Antibody Fv edits against an AMP-binding enzyme C-terminal domain

The target is an AMP-binding enzyme C-terminal domain-containing protein: MTSRKKDLLIINGRNHDPQTVEWAAAEVPGLRKGNVVAFTRPGRTTEEVVIVAELRGGHAATVARQVRGHIQTKLSLPVAEVLLLVPGELPKTSSGKVRRSRTRQHYLEGTLHGGVLQAK

The starting Fv, its heavy (H:) and light (L:) chains each numbered sequentially, is: VH: EVQLVESGGGLVQPGGSLRLSCAASGFTISNYAIHWVRQAPGKGLEWVASINPELRIISYADSVKGRFTISADTSKNTAYLQMNSLRAEDTAVYYCARNLKRKGVIAVTNGSLGFDYWGQGTLVTVSS VL: DIQMTQSPSSLSASVGDRVTITCRASQSVYNFLAWYQQKPGKAPKLLIYSASSLQSGVPSRFSGSRSGTDFTLTISSLQPEDFATYYCQQNLRNPLTFGQGTKVEIK

Modelled complex:
């Protein structure tokens, strides 16, 4: 299952499939497939990868370090930020699939990790 | 009640060293990023350094890299700023502050939305 | 580094006036912009975060807005206790940077 071309993460001129990054991150104990989102934010010289995931187990600091390390080792991809949420906080469709574009929008609007909570 | 209290400021000669403390109460510092911000007399605010103690993520302003070291002792709920090779331009009131973070967020490695609590500051004077 | 340029550097206004302070980012910071109030001898106090979200306990006469890289803090009806210096801060990326400040004096 591959992402569409417009969804690719382009880091230092290299293409990365966001699903590949999401699945790799989900291999870290404490995360689950389908509860991880990867996208980019503008960086100083290149786009930067942000990973948002629901923490389903384990210690937050350990999981965050393991995500960064695992993605660096497996994909040679620096991760600029890991954001760990309480289960259920990721935007999802009615079928329960995470919404990458919506999550990125909330992140850039400052409503994902701060501010007034929207629709409960 | 959330509180941050800075201490350790004083008068020091150029080239000297000083260690500032930021004691937190009403929250656990390992759950937040802690920042040092300084303000020279009659001047504006300048970010100096940040630490996320749990995630061991540290960053510095270019003006202090190699001279200042930020750290935290989570057992004492306290952050520190070790300042070495002090210069006259380091004279300022030093504030510690914490990141705003919403309830549904467990950890953020590099995010900030603003600093919702600040200490009252401690004065560092570097003069010969 | 992202530069934050505030204007004006200072202003004088009367109680009841509408006051606006602007802050321009040298590149896009999206909504990662905070406003602080600082009274003489005191620590800064957070007023606005995420460009337009009002911090708890801040009077509703304060508001923030964004148009591209231009940000505005508005005080709809200036009160005597609003004598202070105001700072914007981008918090998208390190180094976190503040505007140079705007001093508001009450006539």
């Amino acid at each position: 299952m591959t992402s569409r071309k417009k969804d690719l993460l382009i880091i230092n001129g290299r293409n990365h499939d966001p699903q590949t990054v999401e699945w790799a991150a989900a291999e870290v104990p404490g995360l689950r497939k389908g509860n991880v989102v990867a996208f980019t934010r503008p960086g100083r010289t290149t786009e930067e990868v942000v990973i948002v995931a629901e923490l389903r187990g384990g210690h937050a600091a350990t999981v965050a370090r393991q995500v960064r390390g695992h993605i660096q080792t497996k994909l040679s991809l620096p991760v600029a930020e890991v954001l760990l949420l309480v289960p259920g906080e990721l935007p999802k469709t009615s079928s329960g699939k995470v919404r990458r574009s919506r999550t990125r929008q909330h992140y850039l609007e400052g409503t994902l990790h701060g501010g007034v909570l929207q629709a409960k | 009640e959330v509180q941050l209290v800075e201490s350790g400021g004083g008068l020091v000669q150029p080239g000297g060293s000083l260690r500032l403390s930021c004691a937190a109460s009403g929250f656990t510092i390992s759950n937040y990023a802690i920042h040092w911000v300084r303000q020279a007399p009659g001047k504006g605010l300048e970010w100096v350094a940040s630490i996320n103690p749990e995630l061991r993520i540290i960053s510095y302003a270019d003006s202090v890299k190699g001279r200042f070291t930020i750290s935290a002792d989570t057992s004492k709920n306290t952050a520190y700023l070790q300042m070495n090779s002090l210069r006259a331009e380091d004279t300022a009131v030093y504030y510690c502050a914490r990141n705003l973070k919403r309830k549904g967020v467990i950890a953020v490695t590099n995010g900030s939305l603003g600093f919702d609590y600040w200490g009252q500051g401690t004065l560092v004077t570097v003069s010969s | 580094d992202i530069q934050m340029t505030q204007s004006p550097s200072s202003l004088s206004a009367s109680v009841g006036d509408r006051v606006t302070i602007t802050c321009r980012a040298s590149q896009s910071v999206y909504n990662f912009l905070a406003w602080y109030q600082q009274k003489p001898g005191k620590a800064p106090k957070l007023l606005i975060y995420s460009a337009s979200s009002l911090q708890s306990g801040v009077p509703s006469r304060f508001s923030g807005s964004r148009s591209g890289t231009d940000f505005t803090l508005t005080i709809s009806s200036l009160q005597p206790e609003d004598f202070a210096t105001y700072y914007c801060q981008q918090n998208l990326r390190n180094p976190l940077t503040f505007g140079q400040g705007t001093k508001v004096e009450i006539k």

All structures and effects on binding described here come from computational prediction, not from laboratory measurement.

Trial 1. The edit is H:glycine 104 to threonine, in CDR-H3, and predicted affinity is about unchanged. H:Gly104 makes a backbone-to-backbone hydrogen bond with target Val86. Threonine keeps this bond and also rests against target Glu89, to no apparent benefit. The starting design remains the running best.

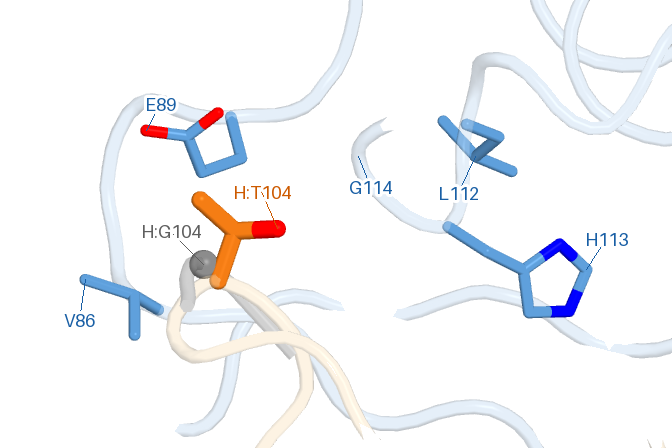
H:glycine 104 to threonine near target Val86 and Glu89, with the old side chain gray, the new one orange and target residues blue. These views use one predicted model apiece and draw its polar contacts as dashes; the text counts only contacts that most of the models share.

Trial 2. Changing L:phenylalanine 32 to methionine, in CDR-L1, is expected to reduce affinity. The phenyl ring packs against Tyr107 and Leu108 on a target helix, whereas methionine only grazes them and target His113. A thin, flexible chain probably covers this surface less well than a flat ring. L:Phe32 stays.

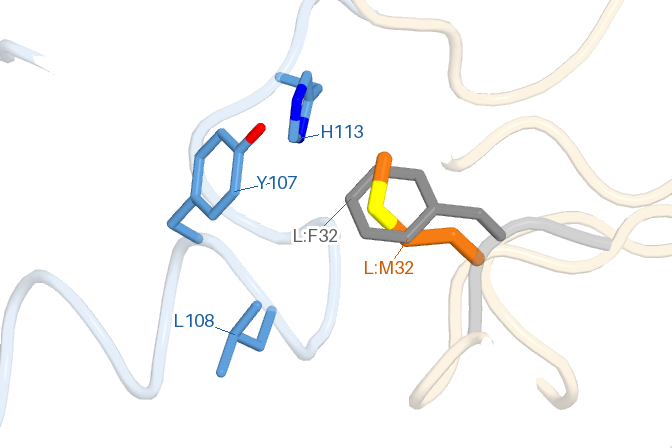
L:phenylalanine 32 to methionine, with target Tyr107, Leu108 and His113.

Trial 3. H:threonine 109 to tyrosine and H:asparagine 110 to tyrosine, in CDR-H3, come with L:serine 50 to lysine, in CDR-L2. The variant ranks far lower. The original residues are small hydrogen-bonding partners: H:Thr109 bonds to the backbone of target Val82 through both main chain and side chain, H:Asn110 to that of target Ala80, and L:Ser50 to that of target Gly110. The variant cannot be placed reliably on the target. Bulk may disrupt these close approaches, but no single edit can be blamed, and all are dropped.

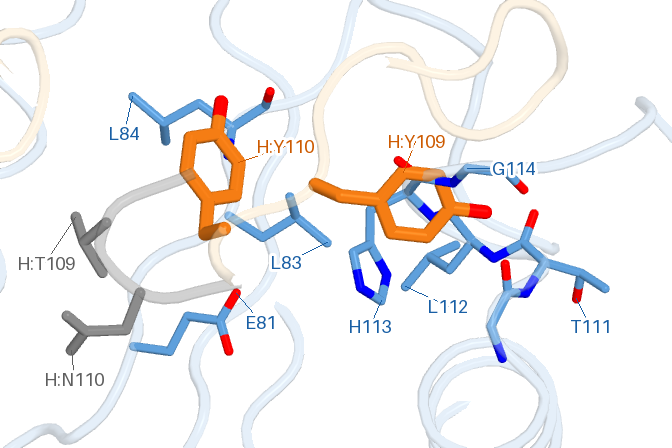
H:threonine 109 to tyrosine and H:asparagine 110 to tyrosine, overlaid on the earlier design's pose, with target Glu81, Leu83, Leu84 and His113.

Trial 4. With H:valine 105 to tryptophan, in CDR-H3, predicted affinity falls sharply. H:Val105 packs against target His113 and lies between residues that hydrogen-bond to the target's backbone. The variant has no dependable modelled position, so its contacts are unknown. An indole may simply be too large here, and valine is retained.

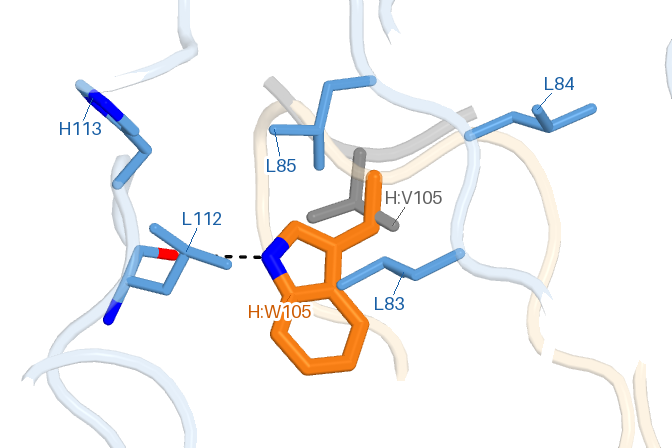
H:valine 105 to tryptophan, with target Leu83, Leu84, Leu85 and His113.

Trial 5. The edit L:asparagine 31 to lysine, in CDR-L1, is computed to be unfavorable. L:Asn31 lies against target Glu109, so a positive charge might seem a natural partner. Yet the variant's placement is uncertain, and no salt bridge can be inferred. The contacts do not explain the loss, and the running best is unchanged.

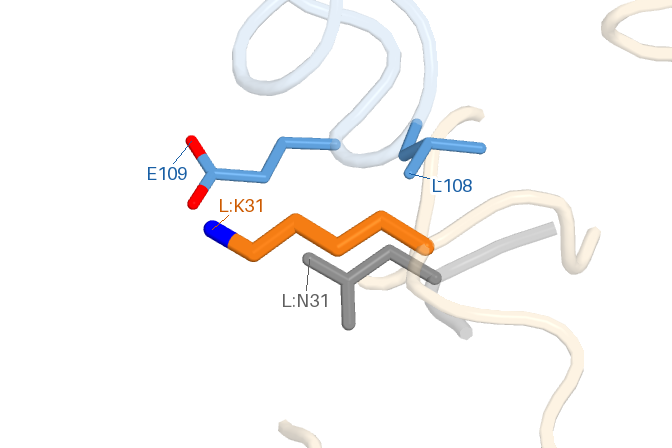
L:asparagine 31 to lysine, with target Leu108 and Glu109.

Trial 6. H:lysine 101 to arginine, in CDR-H3, is combined with L:phenylalanine 32 to tryptophan and with L:arginine 93 to tyrosine, in CDR-L3. Together they are expected to enhance affinity. H:Lys101 has no steady contact, while arginine packs on target Leu117 and pairs backbones with it. Nearby, H:Lys103 gains a backbone bond to target Gly114 and packing on Gly114 and Gly115. L:Trp32 keeps the packing on target Tyr107 and Leu108, reaches Gly110, and adds hydrogen bonding to the helix backbone, which an indole NH can offer and a phenyl ring cannot. L:Tyr93 keeps the bond to the backbone of target Pro42, but packs on Arg41 and Pro42 instead of Gly43. This trial cannot divide the credit, and all three edits enter the new running best.

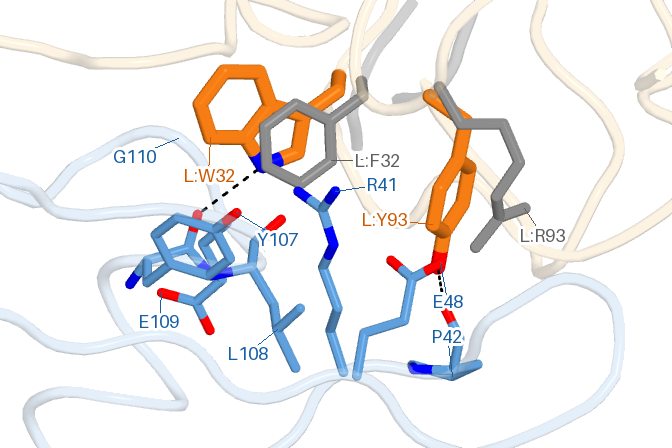
L:phenylalanine 32 to tryptophan and L:arginine 93 to tyrosine, with target Arg41, Pro42, Tyr107, Leu108 and Gly110.

Trial 7. After H:leucine 113 to methionine, in CDR-H3, the design ranks lower. In the running best, leucine only brushes target Gly110, His113 and Val116. Methionine packs properly on target His113, and H:Ile106 gains packing on target Leu84. However, H:Glu54 loses its hydrogen bond to target His59, H:Lys103 its packing on target Gly114, and H:Asn110 its packing on target Glu81. The closer local fit may shift the binder at a cost elsewhere, and leucine is kept.

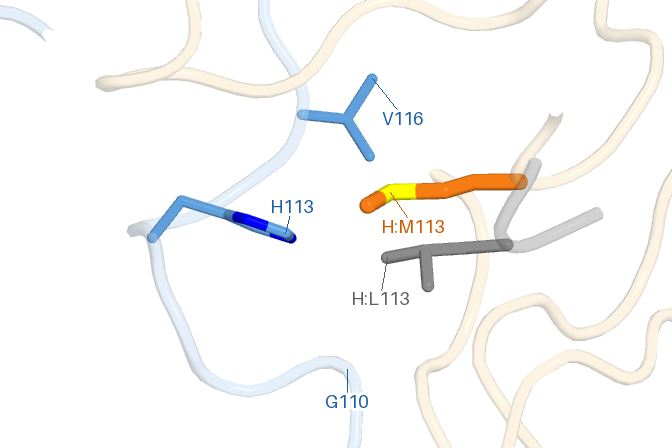
H:leucine 113 to methionine, with target Gly110, His113 and Val116.

Trial 8. The edits are H:glycine 104 to leucine, L:tyrosine 30 to lysine in CDR-L1, and L:tyrosine 93 to leucine. Predicted affinity falls steeply. They remove the ring of L:Tyr30 from target Pro42 and Leu108, remove that of L:Tyr93 from target Arg41 and Pro42, and add bulk beside the backbone bond to target Val86. No trustworthy complex emerges. Losing the aromatic cover around Pro42 is a plausible cause, though the edits are not separated. None is carried forward.

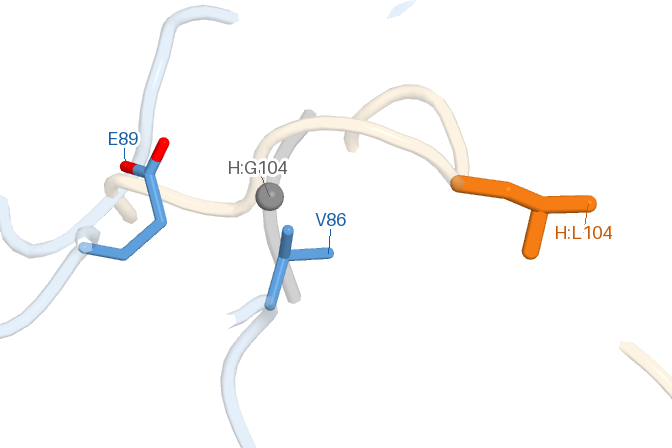
H:glycine 104 to leucine, overlaid on the earlier design's pose, with target Val86 and Glu89.

Trial 9. Changing H:glycine 111 to threonine, in CDR-H3, is computed to be favorable. Glycine hydrogen-bonds to Glu81, on a target strand, through its backbone alone. Threonine preserves that bond, adds another from its side chain and packs against the glutamate, while L:Leu92 gains packing on target Arg41. A short hydroxyl donor suits a carboxylate, which likely contributes to the gain. This design becomes the running best.

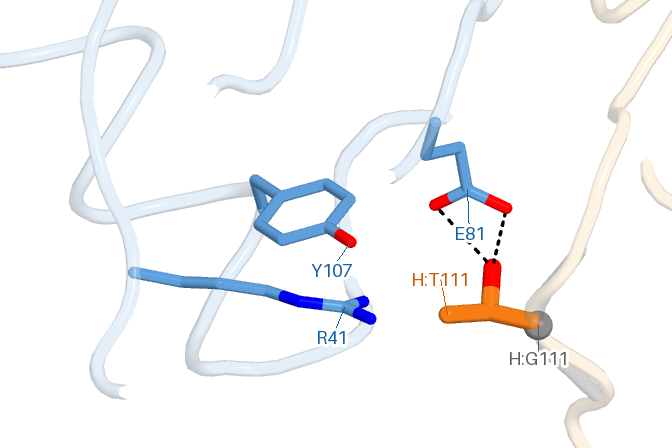
H:glycine 111 to threonine, with target Arg41, Glu81 and Tyr107.

Trial 10. H:threonine 111 to leucine, H:leucine 113 to tyrosine and L:serine 50 to aspartate together rank lower. H:Leu111 packs on target Glu81 and Tyr107 and keeps the backbone bond, but cannot make the side-chain bond. H:Tyr113 packs on target His113, which leucine only skims. L:Asp50 loses serine's bond to the backbone of target Gly110, as might be expected if a donor is needed there. Elsewhere, H:Asn31 and H:Arg102 gain bonds to the target backbone, while L:Trp32, L:Ser56 and H:Tyr117 lose contacts. The lost hydrogen bonds may outweigh the new packing, but no edit is isolated and none is kept.

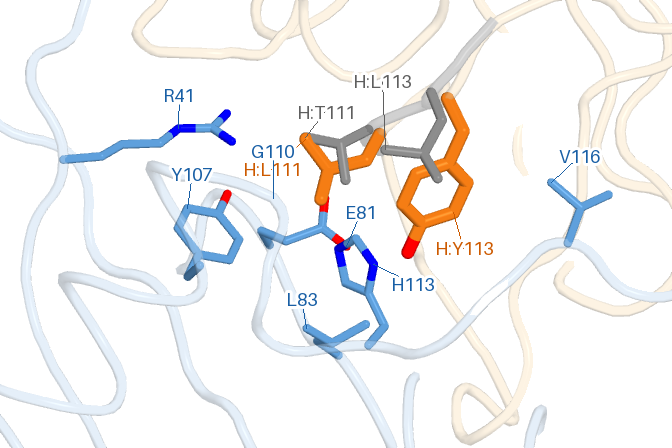
H:threonine 111 to leucine and H:leucine 113 to tyrosine, with target Glu81, Tyr107, Gly110 and His113.

Trial 11. This trial joins H:threonine 111 to tyrosine, H:leucine 113 to asparagine and L:leucine 92 to glutamine, in CDR-L3. It is expected to reduce affinity greatly. In the running best, H:Thr111 bonds to target Glu81, H:Leu113 makes only glancing contacts, and L:Leu92 packs on target Arg41 and Tyr107 while its backbone bonds to Arg41. The variant's position is too uncertain to read. Crowding near Glu81 or lost hydrophobic packing could be responsible, and the running best stands.

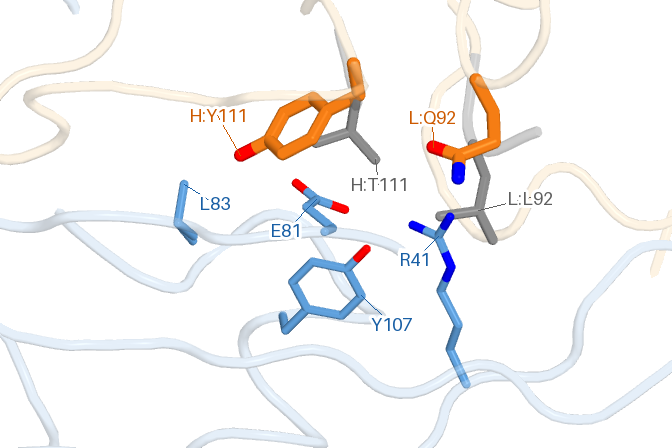
H:threonine 111 to tyrosine and L:leucine 92 to glutamine, with target Arg41, Glu81, Leu83 and Tyr107.

Trial 12. The edit H:threonine 111 to valine is computed to be strongly unfavorable. Valine has nearly threonine's shape, with a methyl in place of the hydroxyl. It keeps the backbone bond and packs on target Glu81 and Tyr107, but the side-chain bond is gone. H:Ile106 and H:Thr109 gain contacts, while H:Lys103 and H:Val108 lose some. Nonpolar bulk against a carboxylate is a likely cost, although it does not fully explain the size of the drop, since the variant carrying leucine here suffers less. Threonine stays.

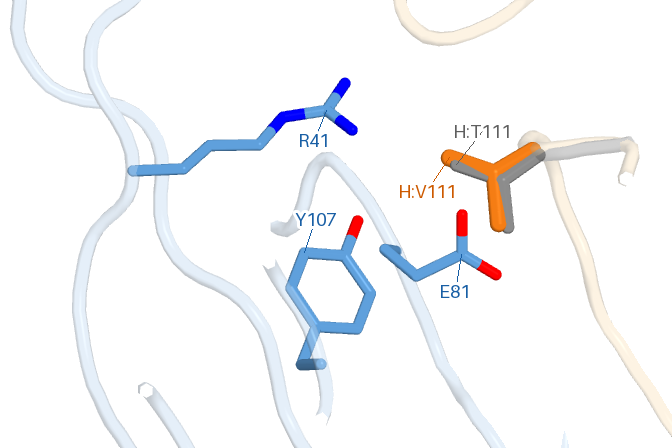
H:threonine 111 to valine, with target Arg41, Glu81 and Tyr107.

Trial 13. With H:alanine 107 to isoleucine, in CDR-H3, predicted affinity rises. Alanine pairs backbones with target Leu84 and packs against it. Isoleucine does both and also reaches Ala60 on a target helix. A branched hydrophobic side chain favors strand geometry and probably fills this nonpolar space better. H:Val2 gains packing on target Ala119, while H:Val105, H:Val108 and L:Ser56 give up contacts. The edit joins the running best.

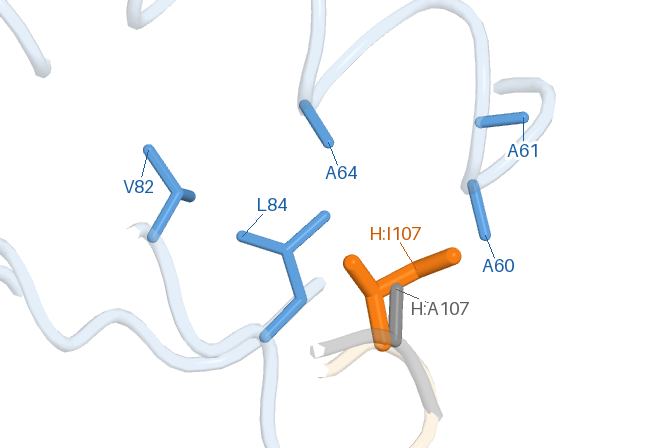
H:alanine 107 to isoleucine, with target Ala60, Ala61, Ala64, Val82 and Leu84.

Trial 14. Combining H:isoleucine 107 to tyrosine, L:leucine 92 to serine and L:tyrosine 93 to lysine gives a design that ranks much lower. The edits replace the side chains that pack on target Ala60 and Leu84 and on target Arg41 and Pro42. The variant finds no convincing position on the target. Tyrosine may overfill the space that isoleucine occupies, and lysine brings a like charge toward Arg41, but these possibilities cannot be told apart. All are discarded.

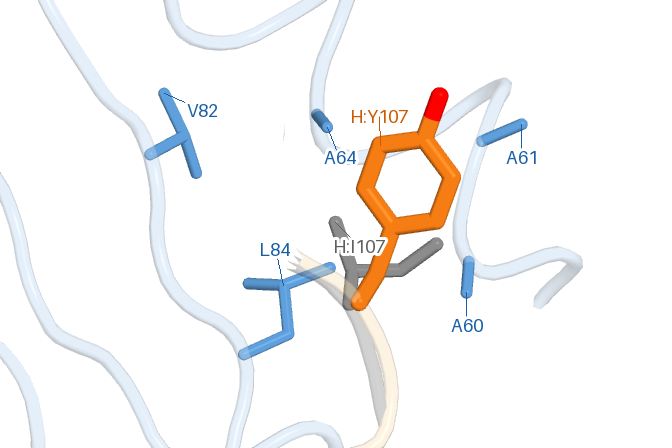
H:isoleucine 107 to tyrosine, with target Ala60, Ala61, Ala64, Val82 and Leu84.

Trial 15. The edit L:tyrosine 93 to arginine restores the starting residue, and predicted affinity falls. Arginine keeps the bond to the backbone of target Pro42, but trades the ring's packing on Arg41 and Pro42 for contact with Gly43. H:Asn110 also swaps its hydrogen bond from target Arg68 to Arg41. Because this edit stands alone, it supports tyrosine's own contribution, probably as a neutral ring on a positively charged patch. L:Tyr93 stays.

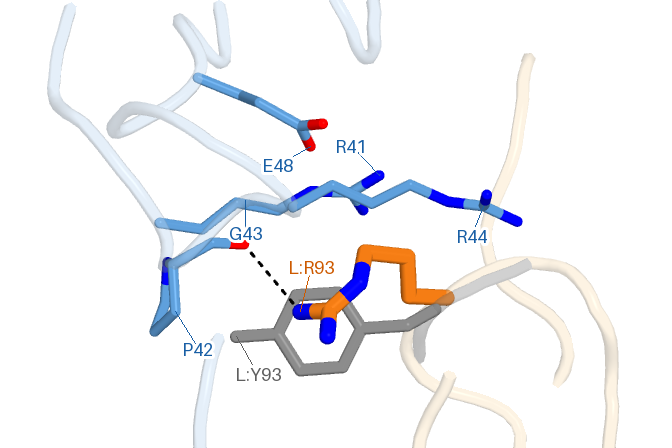
L:tyrosine 93 to arginine, with target Arg41, Pro42, Gly43 and Arg44.

The best design overall comes from trial 13 and carries H:Arg101, H:Ile107, H:Thr111, L:Trp32 and L:Tyr93. It ranks far higher than the start, and its interface is predicted with confidence.

Its sequence is: VH: EVQLVESGGGLVQPGGSLRLSCAASGFTISNYAIHWVRQAPGKGLEWVASINPELRIISYADSVKGRFTISADTSKNTAYLQMNSLRAEDTAVYYCARNLRRKGVIIVTNTSLGFDYWGQGTLVTVSS VL: DIQMTQSPSSLSASVGDRVTITCRASQSVYNWLAWYQQKPGKAPKLLIYSASSLQSGVPSRFSGSRSGTDFTLTISSLQPEDFATYYCQQNLYNPLTFGQGTKVEIK

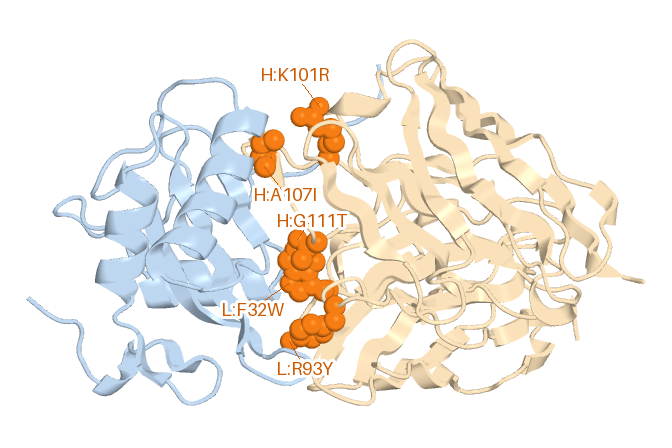
The final complex, with the target pale blue, the binder pale orange and the side chains that differ from the start as orange spheres.

The predictions favor a CDR-H3 that pairs its backbone with target Val82, Leu84 and Val86, and with Gly114, Gly115 and Leu117 near the target's C-terminus. Along this loop they favor compact hydrophobic side chains at H:Val105, H:Ile106 and H:Ile107, the last reaching target Ala60, and small polar ones from H:Thr109 to H:Thr111. Target Glu81 is best served by the hydroxyl of H:Thr111. On the light chain they favor aromatic rings: L:Trp32 on target Tyr107 and Leu108, L:Tyr93 on target Arg41 and Pro42, and the existing L:Tyr30 between those patches. H:Arg101 and L:Trp32 belong to the best design, though neither edit is tested alone.

The predictions disfavor tryptophan at H:105, valine at H:111, methionine at H:113 or L:32, lysine at L:31 and arginine at L:93. Tyrosines at H:107 and from H:109 to H:111 also warrant caution, although they appear only in combined edits. Added packing tends to be favored when it leaves the existing hydrogen bonds in place.